Biochemist: Which surface of the target, bacterial ribosomal RNA small subunit methyltransferase A, does this minibinder cover?

The target sequence is MISHPTDPHAFIPKKSLGQHFLVGPGVRQKIIEACDLRPDDVVLEIGPGKGALTRPLSERVSKVFAVEKDDRLAARLKQEFAGTNVAILHADILEYPFERLPCGVKIVGNLPYNIATPIIEKVLAFRRKFTAFYMTVQWEYGSRMAAGPHSKEYGSLSCFVQYYADVKKLFKIPPAAFMPPPKVQSCFLRLDMKERPPLPAGSEEWLFKVIRTCFNQRRKMVQNSLSSLLPKKEIDVILQGLHIDSRLRAEDISLEDYVRLADRARQG

The starting binder is SDDSLISSLLVFLWTLQRDGGKEAVREFLEALERGDAEEMIRILRESDFSDDEAEIERVVEVLRERGITAEDLEEYLR

Backbone model:
Amino acid sequence: MISHPTDPHAFIPKKSLGQHFLVGPGVRQKIIEACDLRPDDVVLEIGPGKGALTRPLSERVSKVFAVEKDDRLAARLKQEFAGTNVAILHADILEYPFERLPCGVKIVGNLPYNIATPIIEKVLAFRRKFTAFYMTVQWEYGSRMAAGPHSKEYGSLSCFVQYYADVKKLFKIPPAAFMPPPKVQSCFLRLDMKERPPLPAGSEEWLFKVIRTCFNQRRKMVQNSLSSLLPKKEIDVILQGLHIDSRLRAEDISLEDYVRLADRARQG
Amino acid sequence: SDDSLISSLLVFLWTLQRDGGKEAVREFLEALERGDAEEMIRILRESDFSDDEAEIERVVEVLRERGITAEDLEEYLR
Repeated sequence: MISHPTDPHAFIPKKSLGQHFLVGPGVRQKIIEACDLRPDDVVLEIGPGKGALTRPLSERVSKVFAVEKDDRLAARLKQEFAGTNVAILHADILEYPFERLPCGVKIVGNLPYNIATPIIEKVLAFRRKFTAFYMTVQWEYGSRMAAGPHSKEYGSLSCFVQYYADVKKLFKIPPAAFMPPPKVQSCFLRLDMKERPPLPAGSEEWLFKVIRTCFNQRRKMVQNSLSSLLPKKEIDVILQGLHIDSRLRAEDISLEDYVRLADRARQG
Repeated sequence: SDDSLISSLLVFLWTLQRDGGKEAVREFLEALERGDAEEMIRILRESDFSDDEAEIERVVEVLRERGITAEDLEEYLR
């Protein structure tokens, strides 16, 4: 019997890290073209994997900082990109201190799907460092980020992301473009960071408490779901003054109307 | 973590070099070559690497513990 040698370091994706390596060369090219790269860009790459995007990024921008948590991938990438404009940062992106990044950074990431939300939340908390965030996410998750009122995808995530960024779903990515293929389709999307929201809330914390309260009870009328925060009579007066039908559900309220509602409710 | 701290130093030094701090970066690398921890700390403090003195001291200590050389850092500063 002939033993087949097994390399324990041969790039077996770790399931706990949600590793899906981009392998489709056509998809790789579409991603690079969609990033609108400029020669003076500084790119933070999240999860470079085997470097499928890292090389073409490095050829088109002034600097790439590639953050990789996996010990084996980081070591290989450091060797591959030695002598180039790529710095491999062996770190956990969630622990990395964004306050030390220069301003004007463009983010490109093939995000681990299980931690996509915490990564996006952190990026948006430091949004003034960044011009744009290009990412792969699951198709449904991207649909929730981009959704407007009157769709079942519209929710707290939609409101949260769109308060801070303009969301564009750019294209669908089939599972075959990854190894191992994920169970569901992916999308490539862009967040363009807003310098400030067009209708800023008086208190962002209160705004998102109101939004979460409504969406946690999304099958109820808004007047009923908000009764945990304010007396129902006061809610009715506020809704009437804003010309919002008191029978609407969370999914029927625009982000702008949530801001107006939250501001009126805080005052009184 | 120490990994995140070293990674943040690399980004900081690259940015400082780009933004007109080439002399400070050069002095830092020379201090690293000499093993002059006090000078490395002074340069990072004066360049505003961190508001936390313990972080400044820790990153200098980790450079020594890991045997990171000035040549190693120059590789990342391209």

Structural biologist: It covers a patch of strands and the adjoining loops and helices. The binder's first helix lies over target Phe65, Leu89 and Tyr96, a binder loop meets Arg100, and its last helix reaches Lys63 and Ala87. All structures and outcomes here are computed estimates that would need testing at the bench. Each design is compared with the reference, the best binder so far.

Biochemist: Binder Arg18, in the first helix, grazes target Val42 and Pro102, while terminal Arg78 touches target Gly83 and hydrogen-bonds through its backbone to Lys63. Is p.Arg18Lys+p.Arg78His predicted to be the better binder?

Structural biologist: No, it is predicted worse. His78 keeps the old contacts, while Lys18 makes no lasting one. The loss may lie at position 18, but this pair cannot establish that.

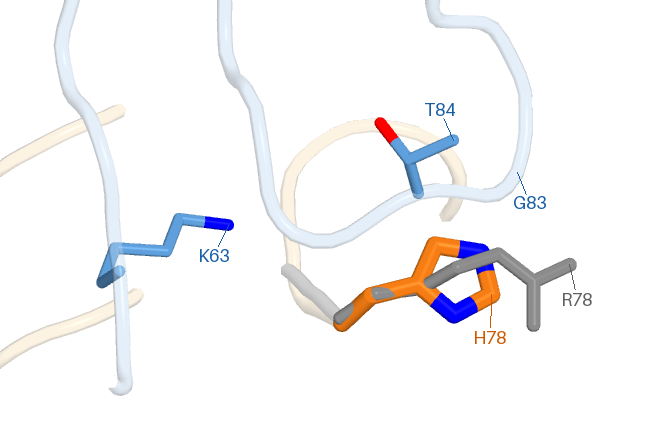
The p.Arg78His site with target Lys63, Gly83 and Thr84, showing the old side chain in gray, the new in orange and target residues in blue. In every panel, a dashed line is a polar contact in that particular model; some don't hold up in repeat predictions, and the text doesn't count them.

Biochemist: Binder Asp3, early in the first helix, brushes target His90. Does binding survive p.Asp3Asn intact?

Structural biologist: Yes, and it is predicted to improve, so this becomes the reference. Asn3 lightly touches His90 and Ala91. Removing a negative charge near target Glu95 may help, though such faint contacts explain little.

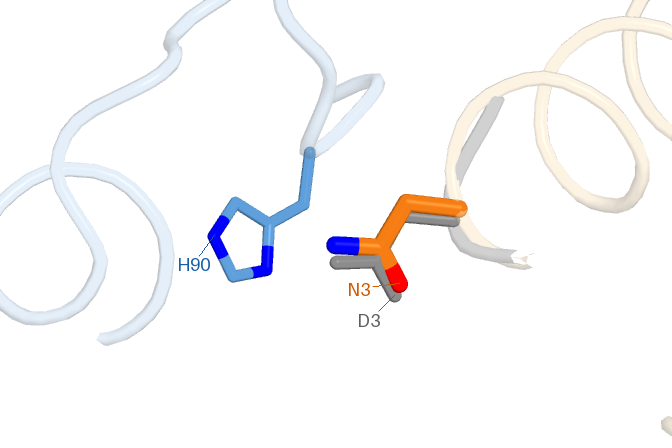
The p.Asp3Asn site with target His90.

Biochemist: In the last helix, binder Tyr76 rests on target Ala87 and hydrogen-bonds to target Lys78 and, through its backbone, Lys63. Does p.Tyr76Gln improve complementarity?

Structural biologist: Yes, predicted binding improves, and we carry it forward. Gln76 keeps Lys63 and Ala87 and trades the Lys78 bond for one to the backbone of target Ile88. An amide pairing with a strand's backbone probably outweighs that loss and the contacts that binder Ser8 and Thr15 give up.

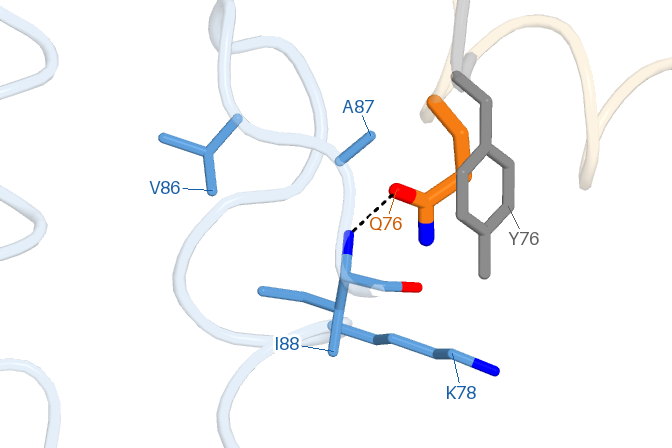
The p.Tyr76Gln site with target Lys78, Val86, Ala87 and Ile88.

Biochemist: Binder Ser7, in the first helix, sits against target Leu89 and Tyr96. Is p.Ser7Glu predicted to bind better?

Structural biologist: No, far worse. Glu7 forms a salt bridge with target Lys78 and bonds to the His90 backbone, but leaves Tyr96, and binder Leu10 loses Leu89. Fitting a long, charged side chain here may cost more than the new bonds repay.

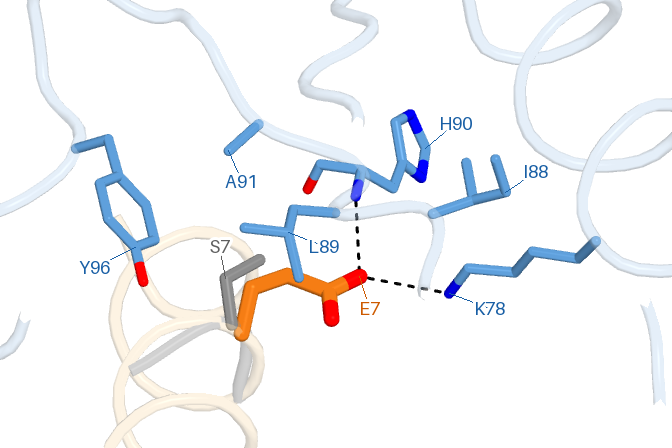
The p.Ser7Glu site with target Lys78, Ile88, Leu89, His90, Ala91 and Tyr96.

Biochemist: Binder Arg18 still skims target Val42 and Pro102. Does binding survive p.Arg18His?

Structural biologist: No, it weakens in the prediction. Like lysine earlier, histidine finds no stable contact. Arginine's reach may matter, although its own contacts are slight.

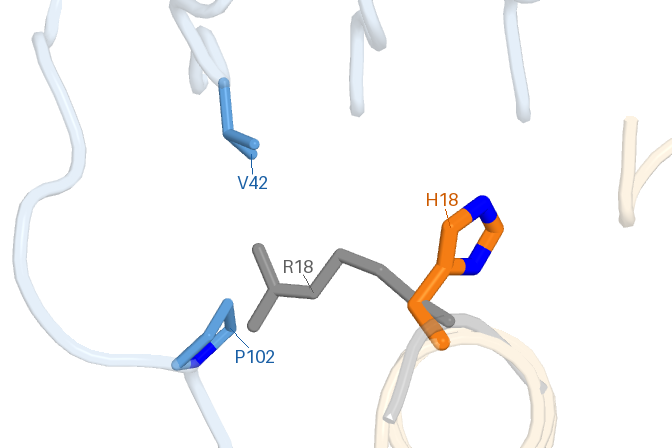
The p.Arg18His site with target Val42 and Pro102.

Biochemist: Binder Val11, midway along that helix, nestles against target Phe65, Leu89 and Leu101. Does p.Val11Ile improve the fit?

Structural biologist: No, predicted binding worsens. Ile11 keeps Phe65 and Leu89 but exchanges Leu101 for Tyr96. Valine seems to fill this hydrophobic spot already, leaving an extra carbon poorly accommodated.

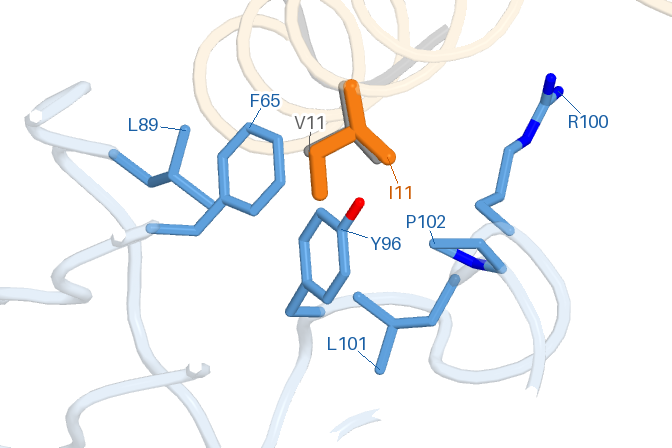
The p.Val11Ile site with target Phe65, Leu89, Tyr96, Arg100, Leu101 and Pro102.

Biochemist: Binder Gln76 engages target Lys63, Ala87 and the Ile88 backbone. Is p.Gln76Arg the better binder?

Structural biologist: No, it is predicted worse. Arg76 retains only the backbone bond to Lys63 and brings positive charge close to target Lys78. Repulsion and the missing Ile88 bond are the likely causes.

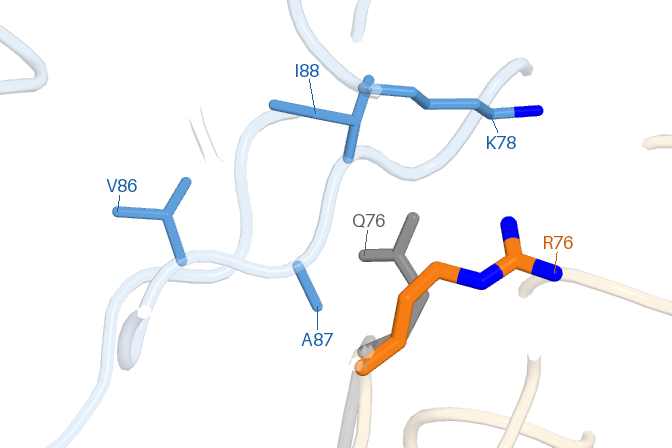
The p.Gln76Arg site with target Lys78, Val86, Ala87 and Ile88.

Biochemist: Next door, binder Leu77 only just reaches target Lys63. Does binding hold up under p.Leu77Tyr?

Structural biologist: No, it is expected to weaken. Tyr77 gains a backbone bond to Lys63, but binder Gln76 leaves Ala87 and binder Glu75 rearranges against target Gly83. The larger ring may unsettle its neighbours.

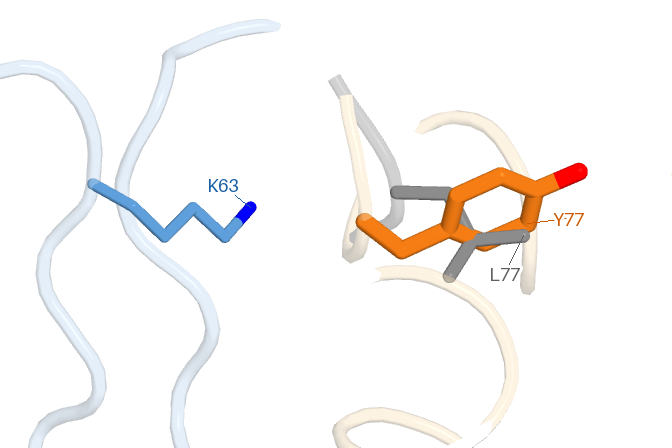
The p.Leu77Tyr site with target Lys63.

Biochemist: Back at binder Ser7, against target Leu89 and Tyr96, does p.Ser7Gln improve complementarity?

Structural biologist: No, predicted binding is far worse. Gln7 touches the same residues, so the contacts don't explain the drop. Since neutral glutamine and charged glutamate both fare badly, I suspect size is the problem.

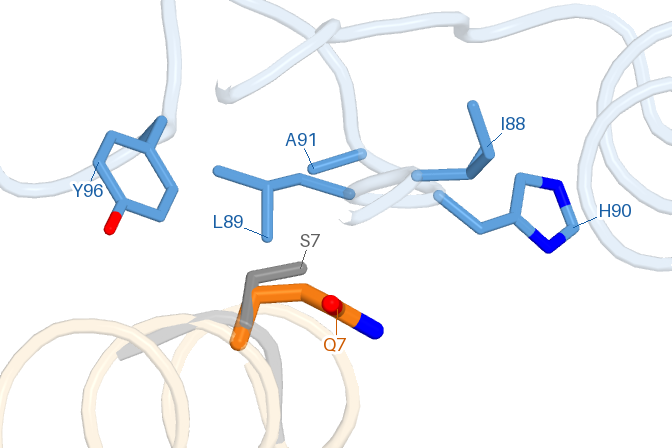
The p.Ser7Gln site with target Ile88, Leu89, His90, Ala91 and Tyr96.

Biochemist: In the first helix, binder Ser4 brushes target Ala91, Glu95, Tyr96 and Pro97, and binder Leu10 leans on Leu89. Is p.Ser4Ala+p.Leu10Pro predicted to be better?

Structural biologist: Yes, and both substitutions enter the reference. Ala4 settles against Glu95, while Pro10 only skims Phe65 and Leu89. Binder Ser1 now hydrogen-bonds to Glu95, Ser7 bonds through its backbone to Tyr96, and Ser8 regains Tyr96. Proline usually strains a helix, but here the pair may reseat it; neither substitution can take the credit alone.

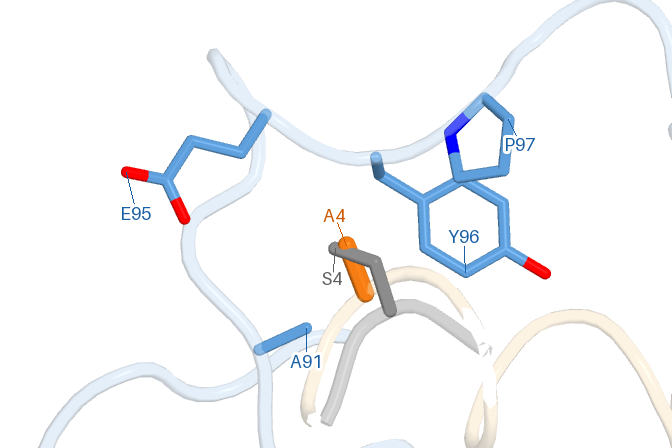
The p.Ser4Ala site with target Ala91, Glu95, Tyr96 and Pro97.

Biochemist: Binder Thr15, in the first helix, contacts target Pro102. Binder Phe49, in a loop, lies against target Arg100 and bonds to it through its backbone. Does binding survive p.Thr15Leu+p.Phe49Trp intact?

Structural biologist: No, predicted binding weakens. Leu15 keeps Pro102 and Trp49 still touches Arg100, but the backbone bond disappears, and binder Ser8 loses Tyr96 and Arg100. Added bulk at either position could be responsible.

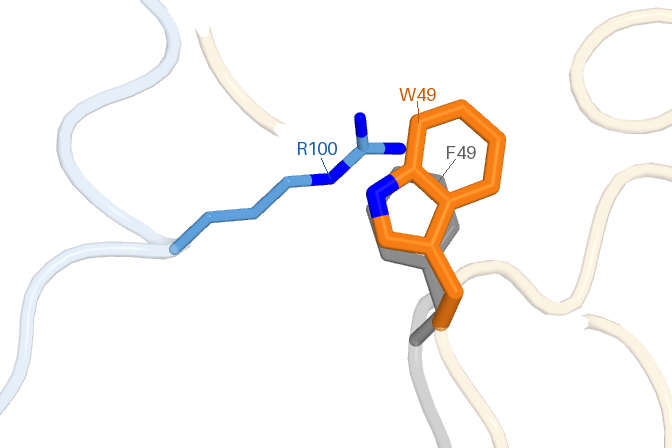
The p.Phe49Trp site with target Arg100.

Biochemist: Binder Glu75, in the last helix, touches target Ala82 and bonds to the Gly83 backbone. Does p.Glu75Ser improve the fit?

Structural biologist: No, predicted binding is about unchanged, and the reference stands. Ser75 merely grazes Gly83 and Thr84, suggesting that glutamate's contacts with this loop are worth little.

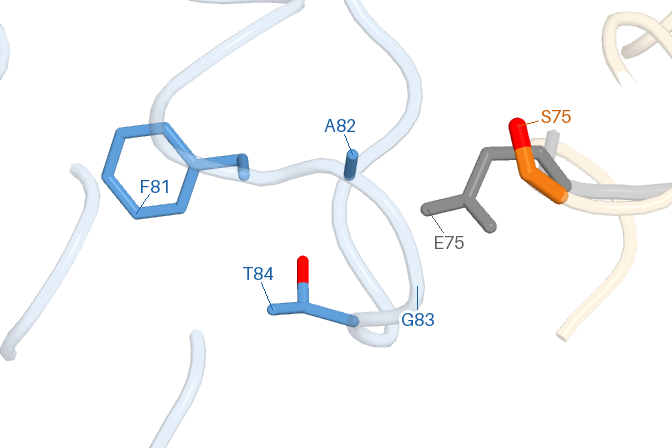
The p.Glu75Ser site with target Phe81, Ala82, Gly83 and Thr84.

Biochemist: Binder Ser1, at the chain's start, bonds to target Glu95, and binder Gln76 holds Lys63, Ala87 and Ile88. Is p.Ser1Ala+p.Gln76Trp the better design?

Structural biologist: No, it is predicted worse. Ala1 still bonds to Glu95, using its backbone, but Trp76 loses Ala87 and Ile88. I suspect the tryptophan, though it isn't isolated here.

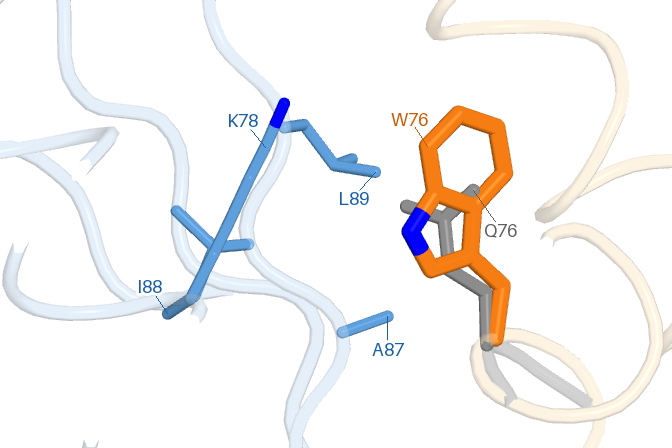
The p.Gln76Trp site with target Lys78, Ala87, Ile88 and Leu89.

Biochemist: Returning to binder Glu75, beside target Ala82 and Gly83, does binding survive p.Glu75Asn?

Structural biologist: Yes, it is predicted to stay about the same, so the reference keeps glutamate. Asn75, like serine, only brushes Gly83 and Thr84. Neither the charge nor the hydrogen bond seems essential.

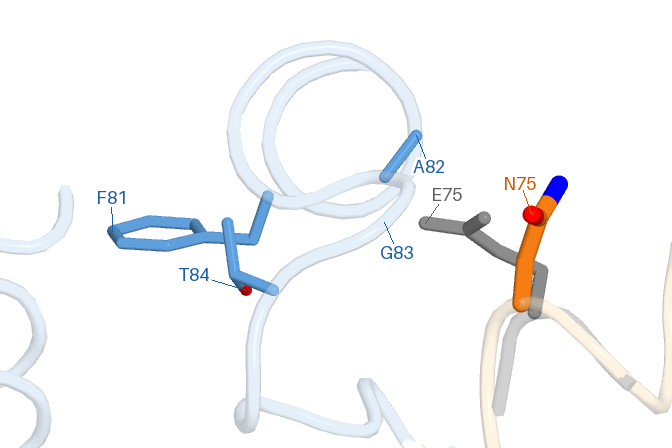
The p.Glu75Asn site with target Phe81, Ala82, Gly83 and Thr84.

Biochemist: Binder Phe49 meets target Arg100 with both ring and backbone. Does p.Phe49Gln improve complementarity?

Structural biologist: No, computed binding is far worse. Gln49 makes only glancing contacts from target Glu99 to Pro102. Binder Ser50 loses its Arg100 bond, Ser7 its Tyr96 bond and Thr15 its hold on Pro102, while binder Glu55 nears the like-charged Glu99. The phenyl ring probably anchors this loop against the arginine.

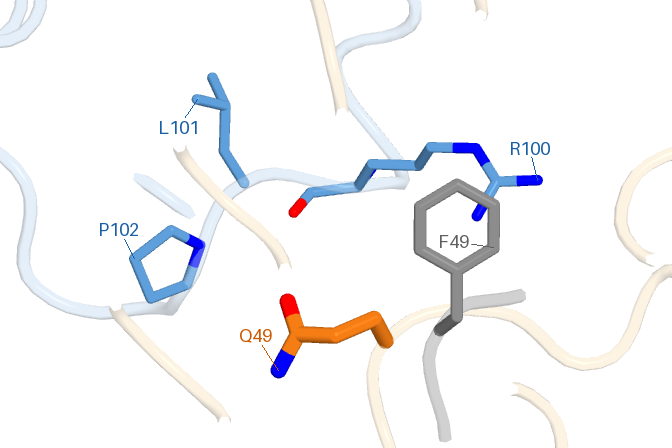
The p.Phe49Gln site with target Arg100, Leu101 and Pro102, with the old binder laid onto the new pose.

Biochemist: Binder Ala4 rests on target Glu95, and binder Gln76 meets Lys63, Ala87 and Ile88. Is p.Ala4Ser+p.Gln76Tyr, which restores both starting residues, predicted to be better?

Structural biologist: No, worse. Ser4 adds a bond to the Glu95 backbone and Tyr76 reaches Leu89, but the Ile88 bond goes, and binder Ser7 loses Leu89. That fits the earlier preference for glutamine, without separating the two substitutions.

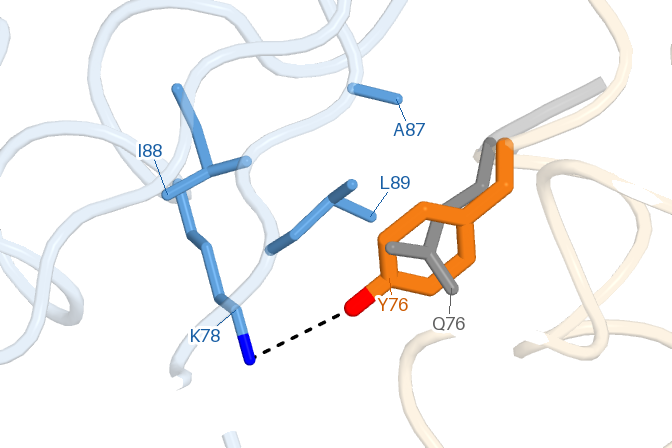
The p.Gln76Tyr site with target Lys78, Ala87, Ile88 and Leu89.

Biochemist: Which design is best overall?

Structural biologist: The one carrying p.Asp3Asn+p.Ser4Ala+p.Leu10Pro+p.Tyr76Gln. It is predicted to bind far better than the start, with a confidently modelled interface.

Its sequence is SDNALISSLPVFLWTLQRDGGKEAVREFLEALERGDAEEMIRILRESDFSDDEAEIERVVEVLRERGITAEDLEEQLR

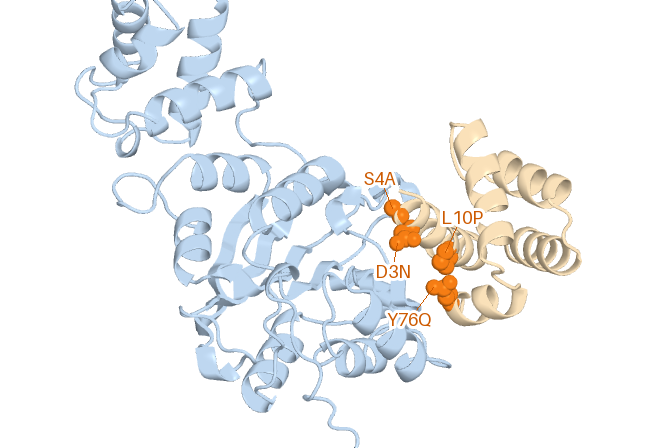
The whole final complex, with the target pale blue, the binder pale orange and side chains that differ from the start as orange spheres.

Biochemist: So what does this target want from a binder?

Structural biologist: The predictions favor a close-fitting first helix: small Ser7 against target Leu89 and Tyr96, and compact, hydrophobic Val11 against Phe65, Leu89 and Leu101. Binder Trp14, never varied, covers target Val42, Lys63 and Phe65. Around that core they favor neutral Asn3, Ala4 paired with Pro10, and arginine at 18.

Target Arg100 appears to want binder Phe49's ring, flanked by a hydrogen bond from Ser50 and a salt bridge from Glu55. At binder position 76, glutamine's amide suits the target Ile88 backbone, while position 75 tolerates smaller polar residues. The predictions argue against long side chains at binder position 7, extra bulk at 11 or 77, glutamine in place of Phe49, and positive charge beside target Lys78.